The target was a bacterial HD domain-containing protein, and the binder was a 75-residue minibinder.

Target sequence: MTDNGIITPDLIRVIQQGYAINWNGIHGISHFQRVRENGLKLSGLTGANPSVVELFAFFHDSKRINDAGDPGHGSRAAEFVRKLNGSAFFLERDELELLAFACEHHTDGLTEGDITVQTCWDSDRLDLWRASIWPDRDRMCTEAARSEELIRWASSRIRLQSPG

Starting binder sequence: MSKLEKFLEKIKDIVFENVDEPGMVEVPFEFDGKKFKLMIMEDDEGYKLIVLYEVINGEEVQVYALAEKAKLSLE

Computed backbone of the complex, before any changes:
Amino acid sequence: MTDNGIITPDLIRVIQQGYAINWNGIHGISHFQRVRENGLKLSGLTGANPSVVELFAFFHDSKRINDAGDPGHGSRAAEFVRKLNGSAFFLERDELELLAFACEHHTDGLTEGDITVQTCWDSDRLDLWRASIWPDRDRMCTEAARSEELIRWASSRIRLQSPG
Amino acid sequence: MSKLEKFLEKIKDIVFENVDEPGMVEVPFEFDGKKFKLMIMEDDEGYKLIVLYEVINGEEVQVYALAEKAKLSLE
Repeated sequence: MTDNGIITPDLIRVIQQGYAINWNGIHGISHFQRVRENGLKLSGLTGANPSVVELFAFFHDSKRINDAGDPGHGSRAAEFVRKLNGSAFFLERDELELLAFACEHHTDGLTEGDITVQTCWDSDRLDLWRASIWPDRDRMCTEAARSEELIRWASSRIRLQSPG
Repeated sequence: MSKLEKFLEKIKDIVFENVDEPGMVEVPFEFDGKKFKLMIMEDDEGYKLIVLYEVINGEEVQVYALAEKAKLSLE
């Protein structure tokens, strides 16, 4: 899934090198990979920008220092995406702004915004079963992510993925 | 669901009730010939999380997790 798109082995390596907590933990590589898969599925349904959606999956929690609460991690992720644009990956200015905004505010409980940002947030919220909490359709931004079929699909993959 | 996961589900409320200040407790143990670590956390806002890791070749790999309540996002 990372071999011919915007998510490259070099990008993953750069993110891993700066990752402060457990790479194989609840917010680590397996979470990033499932969120990416959720996002690609959703973007086909919503029309969201798949490059932004894929990058969000790997960046949104990349600057966490705590698995429980970390109110600053969204802002740190936004700063990190801006720093790496033009080296580890490339987005046009408008795409970068969508990515940075999605990362910065992803824990604010928002549901309104650009369809690409909404798709990013839903791709993440669909992975809640990893903490044994069934995703709540009323917290989803897009109609696609409110689908019980899609929620079951996203949740069914949590026990099928290998540790990163 | 494994025996450990079912056990954790049965005792989760007691565990969550006994975490009453911010911090992290780690409990290494062995079960069925495998090494595990249970991590129990509370953040500064009172949000509580239990994570079960299996320790494979010195690496801690999450195999299960329980949150006390839905956080608006677990992100």

The site consisted largely of target loops, including N22–I26 and D67–G69, together with the R130–I133 segment. The starting binder met it with three β-strands and its C-terminal tail. All structures, and all gains or losses described here, came from computation rather than experiment.

## Mutant 1: Y47→F and A67→W

This pair was predicted to impair binding severely. In the starting baseline, binder Y47 rested on target A68, while binder A67 lay against target I133 and shared a backbone hydrogen bond with target A131. The mutant could not be placed reliably. An indole may have been too large where two backbones met, although the lost tyrosine hydroxyl could also have mattered.

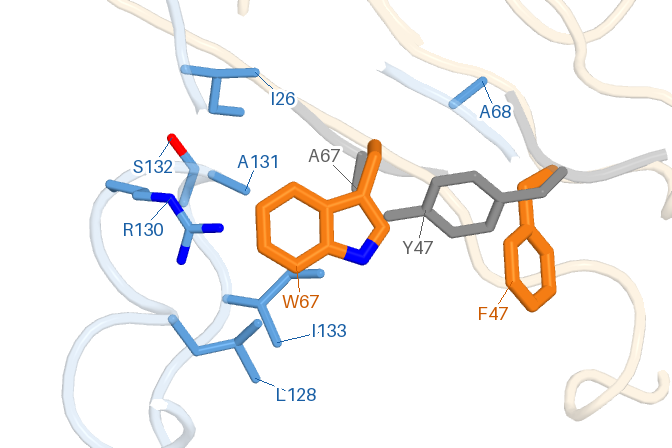
A67→W and Y47→F, overlaid on the baseline pose near target A68, A131 and I133, with old side chains gray, new ones orange and target residues blue. Throughout, dashed lines are the polar contacts of just the one model drawn; the discussion ignores those that don't recur across predictions.

## Mutant 2: A67→F and A70→N

A strongly deleterious effect was predicted. Both binder alanines had packed against target I133, and their replacement left no credible complex. Either aromatic bulk at position 67 or a polar amide beside the isoleucine could have been responsible.

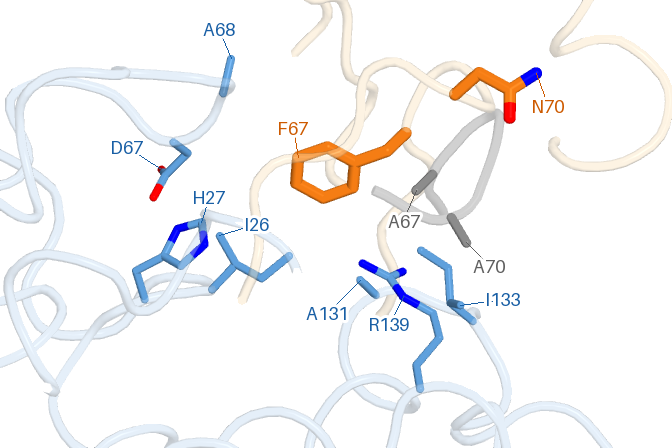
A67→F and A70→N, near target A131 and I133.

## Mutant 3: A65→F and A67→D

These changes were predicted to weaken binding greatly. Binder A65 and A67 had formed backbone hydrogen bonds to target S132 and A131, respectively, but the mutant's orientation was uncertain. Such bonds need a close approach, which a phenyl ring or a partly buried carboxylate might have obstructed.

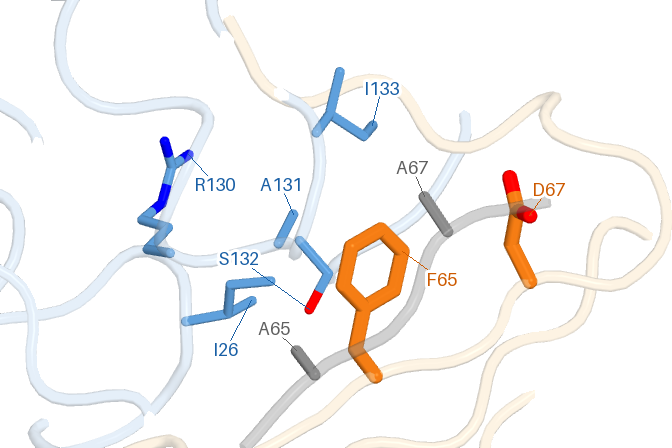
A65→F and A67→D, beside target A131, S132 and I133.

## Mutant 4: M41→L and L72→M

The combination was predicted to be beneficial and became the baseline. Binder L41 retained methionine's contact with target A68 but not with D67. In the tail, M72 kept leucine's packing on target G109 and R139 and also reached T107, plausibly through its longer, more flexible side chain. Elsewhere, binder K34 and F36 engaged target P163, and binder Y64 met target L160. Neither change could be credited individually.

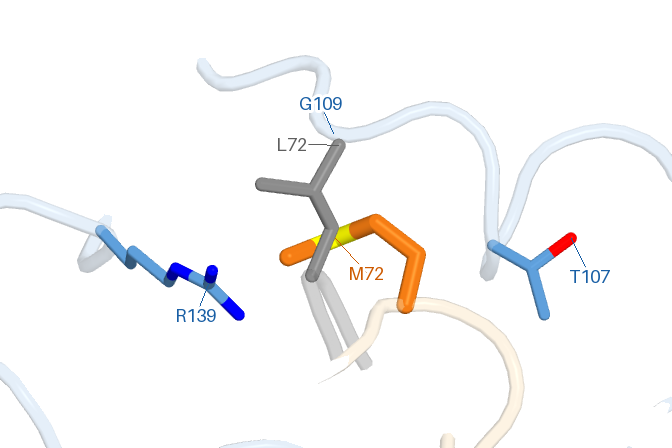
L72→M, with target T107, G109 and R139.

## Mutant 5: A67→M and M72→A

Predicted binding was sharply impaired, and no dependable pose emerged. Truncating binder M72 removed the side chain that had touched target T107, G109 and R139. Methionine at position 67 simultaneously added bulk at the backbone bond to target A131, so lost packing and crowding were both possible causes.

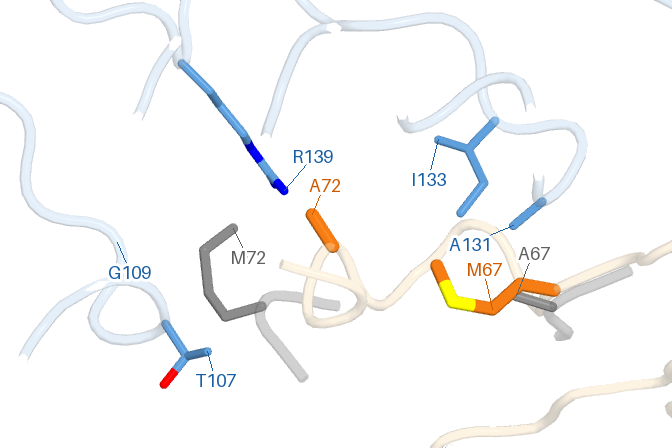
A67→M and M72→A, with target T107, G109, A131, I133 and R139.

## Mutant 6: M39→Q and L74→K

This mutant was predicted to improve binding, and both changes were carried forward. Binder M39 had only grazed target D67, whereas Q39 packed against it and formed a hydrogen bond, as suits an amide facing a carboxylate. Binder L74 had contacted target L128 and hydrogen-bonded through its backbone to H27 and R130, but K74 made no persistent contact.

The binder also repositioned. Its D44 engaged target G69 and the D70 backbone, and its Y47 met target I133, while the contacts with target P163 and the bond from binder D43 to target G69 disappeared. The benefit may therefore have reflected the new pose as much as either side chain.

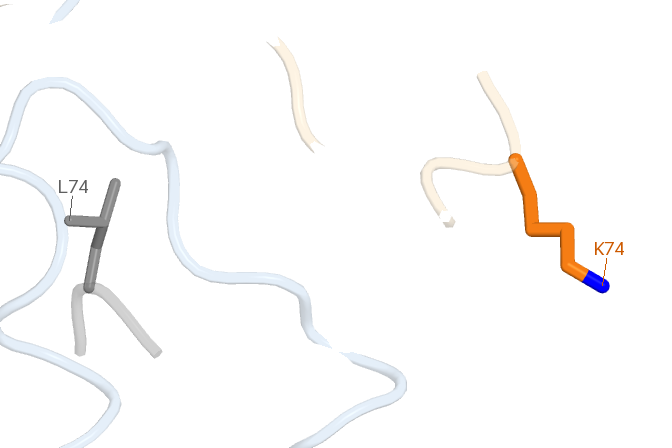
L74→K, with the previous binder overlaid on the new pose and no target residue near enough to display.

## Mutant 7: Y47→L

This single change was predicted to be deleterious. Leucine still packed on target I133, as tyrosine had, but binder E59 lost its hydrogen bond to target N24. The local contacts did not explain the decline, although they suggested that hydrophobicity alone could not replace tyrosine's broad ring and hydroxyl.

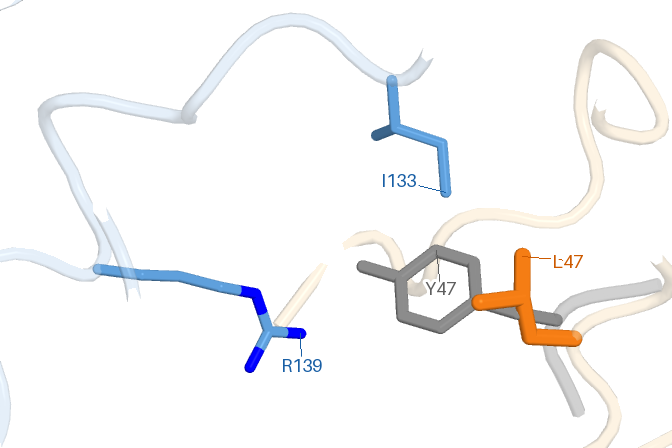
Y47→L, near target I133 and R139.

## Mutant 8: M24→F and Q62→F

The two phenylalanines were predicted to be highly deleterious, leaving the binding mode unresolved. Binder M24 had been peripheral to target N66–A68. Binder Q62 had packed on target I26 and L160 and hydrogen-bonded to the R130 backbone. Phenylalanine could not supply that bond, a possible explanation that the accompanying change left unconfirmed.

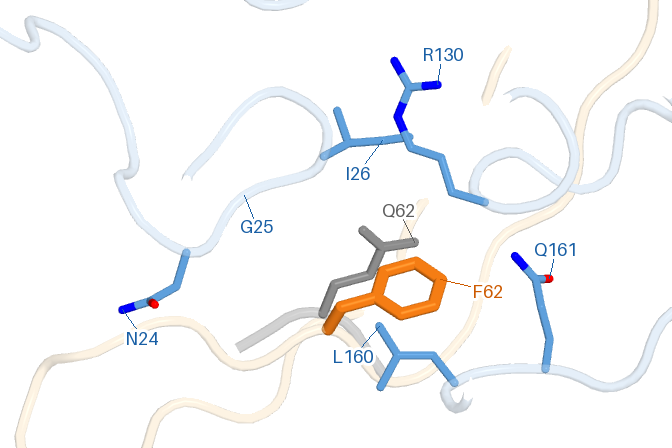
Q62→F, overlaid on the baseline pose near target I26, R130 and L160.

## Mutant 9: Q62→R and L66→M

A large impairment of binding was predicted, with no trustworthy placement of the mutant. Binder L66 had made only marginal contact with target A131 and S132, making position 62 the likelier cause. Arginine can donate hydrogen bonds, but its length and charge may have fitted poorly where glutamine had lain against target I26 and L160, close to the basic R130.

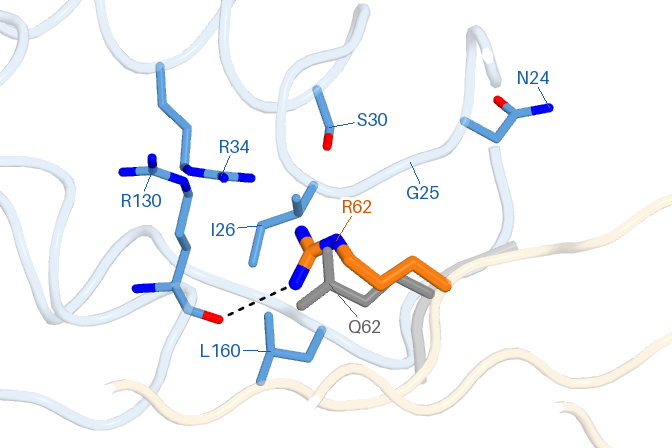
Q62→R, among target I26, R34, R130 and L160.

## Mutant 10: Q39→Y and Q62→E

Replacing both glutamines was predicted to be strongly deleterious and gave no convincing complex. Tyrosine removed the binder amide that had bonded to target D67. Glutamate preserved the shape of binder Q62 but lacked a donor for a backbone carbonyl such as that of target R130. The three substitutions at position 62 were consistent with a need for a neutral amide, although none was tested alone.

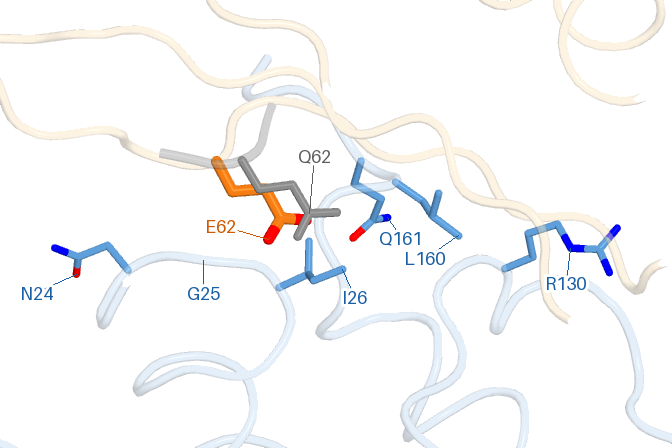
Q62→E, near target I26, R130 and L160.

## Mutant 11: D44→Y and L66→Y

The changes were predicted to impair binding. Binder Y44 gave up aspartate's contacts with target G69 and D70, instead hydrogen-bonding to target H27 and R130 and packing on H27 and A131. Binder Y66 remained peripheral, just brushing target S132. Meanwhile, binder L41, D43 and Q62 lost their packing on target D67, A68 and I26, respectively. The new aromatic contacts apparently did not compensate for those they displaced.

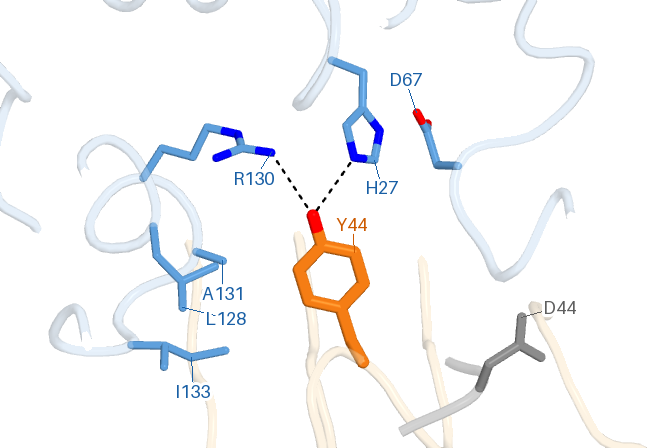
D44→Y, with the previous binder overlaid on the new pose, near target H27, R130 and A131.

## Mutant 12: A65→N

Asparagine was predicted to be deleterious here. It preserved the binder alanine's packing on target A131 and backbone bond to S132, and added hydrogen bonds to the target A131 backbone and to S132. Binder E60 also gained a bond to target N22, and binder A67 touched target S132. However, binder K69 came near the like-charged target R139. That repulsion, or the cost of desolvating an amide, may have outweighed the added bonds.

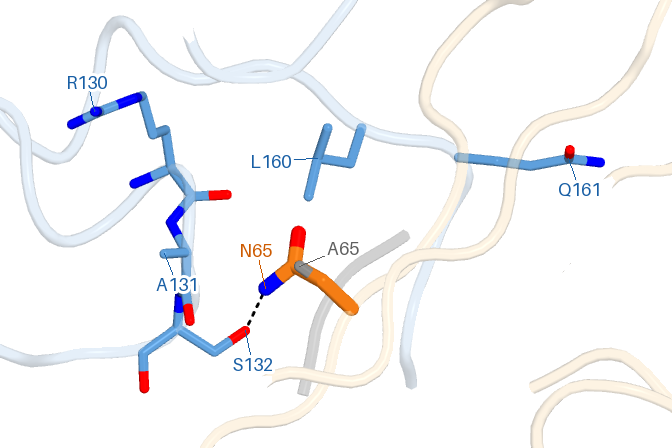
A65→N, beside target A131 and S132.

## Mutant 13: E42→F and A67→V

Binding was predicted to be greatly impaired. Binder E42 had scarcely reached target A68 and G69, while binder A67 had packed on target I133. The mutant had no well-defined pose. Even the modest bulk of valine may have been excessive at position 67, though a contribution from F42 could not be excluded.

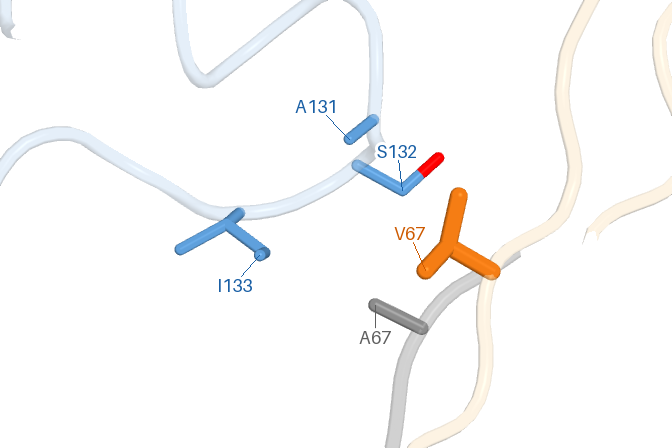
A67→V, near target A131, S132 and I133.

## Mutant 14: Q39→S and L66→I

This pair was predicted to have a deleterious effect. Binder S39 made no lasting target contact, probably being too short to reproduce glutamine's bond to target D67. Binder I66, like leucine, only skimmed target A131 and S132. A salt bridge formed between binder E45 and target R139, but binder D43 lost its packing on target A68. The missing Q39 interaction was the most direct explanation.

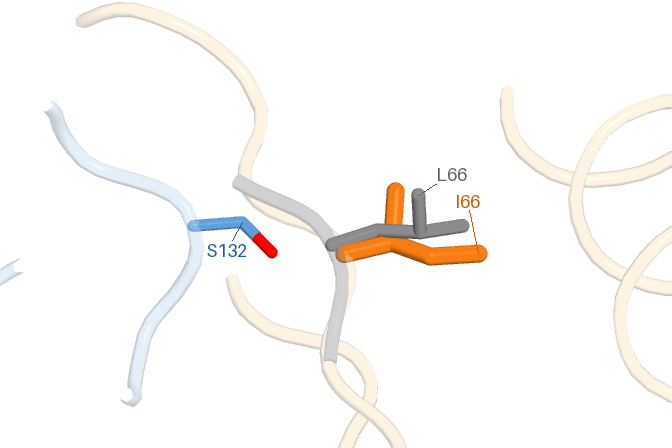
L66→I, next to target S132.

## Mutant 15: A67→G

Glycine was predicted to improve binding, and this mutant became the baseline. The binder's methyl contact with target I133 gave way to a backbone hydrogen bond with target A131, restoring a bond seen in the starting design. Binder D44, E45 and Y47 gained packing on target P71, T107 and L128, respectively. Removing the side chain probably let the backbones approach more closely, consistent with the poor predictions for every mutant carrying a larger residue here.

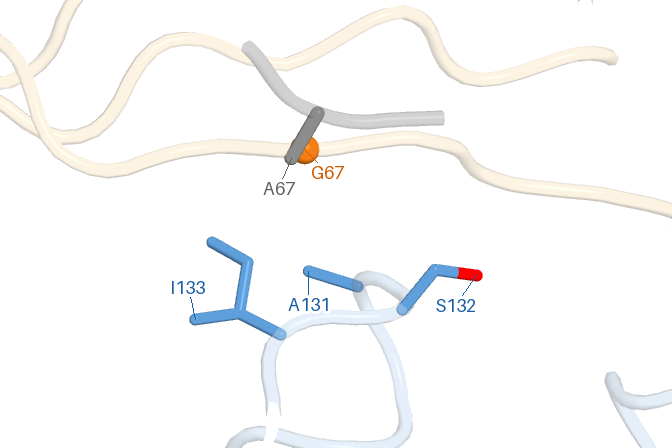
A67→G, alongside target A131, S132 and I133.

## Mutant 16: G23→L and V51→F

These changes were predicted to be strongly deleterious. Binder F51 packed on target I26 and A131, where valine had only grazed I26. Binder L23, like glycine, stayed at the margin near target A68. Although binder D44 gained contact with target D70, packing was lost between binder Q39 and target D67 and between binder L49 and target A131. The ring may have displaced its neighbours, or leucine may have strained the fold; the contacts alone did not account for so large a decline.

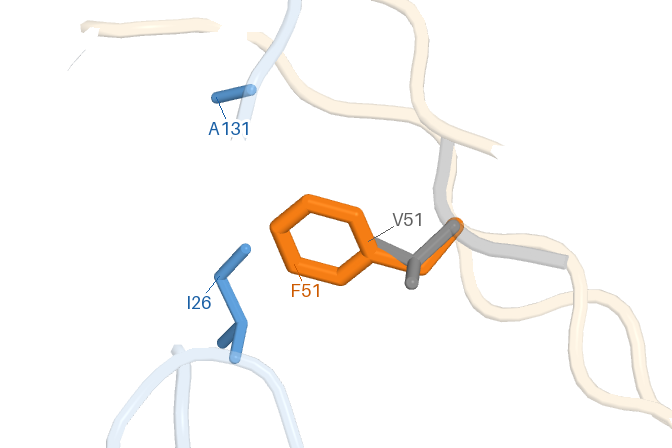
V51→F, with target I26 and A131.

## Final design and preferences of the site

The best design was mutant 15, which carried M39→Q, M41→L, A67→G, L72→M and L74→K. It was predicted to bind far better than the starting design, with a confidently modelled interface.

Final binder sequence: MSKLEKFLEKIKDIVFENVDEPGMVEVPFEFDGKKFKLQILEDDEGYKLIVLYEVINGEEVQVYALGEKAKMSKE

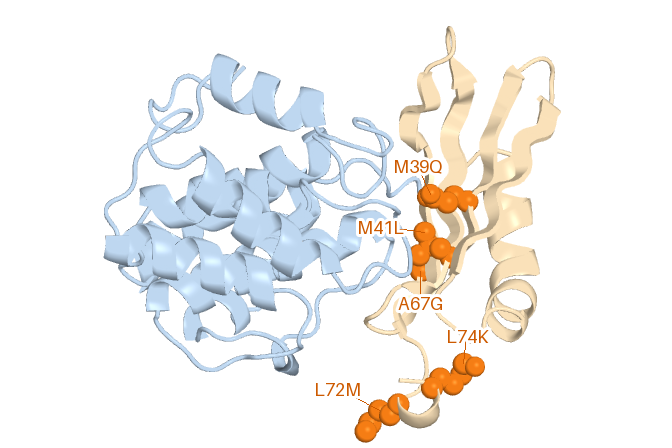
The complete final complex, with the target pale blue, the binder pale orange and side chains differing from the start shown as orange spheres.

The predictions favored a binder strand lying close against target A131 and S132, held by backbone hydrogen bonds from glycine at position 67 and alanine at position 65. Glutamines were preferred on the binder at position 39, bonding to target D67, and at position 62, packing on target I26 and bonding to the R130 backbone. Binder Y47 did better than leucine, and in the final model it covered target L128 and I133 while hydrogen-bonding to R139.

Around these positions, binder L41 packed on target D67 and A68, L49 on target A131, and Y53 on target G25. An acidic binder loop completed the interface, with D44 against target G69–P71 and E45 forming a salt bridge with target R139. The tail, including M72 and K74, made no steady contribution to the final contacts.

The predictions argued against larger side chains at binder positions 65 and 67, replacement of either glutamine, and aromatic bulk at positions 44 and 51, although much of this evidence came from paired changes. Positive charge near target R139, as at binder K69, remained a possible liability. Additional contacts were not sufficient in themselves: the modelled site preferred close backbone pairing supported by a few well-placed polar side chains.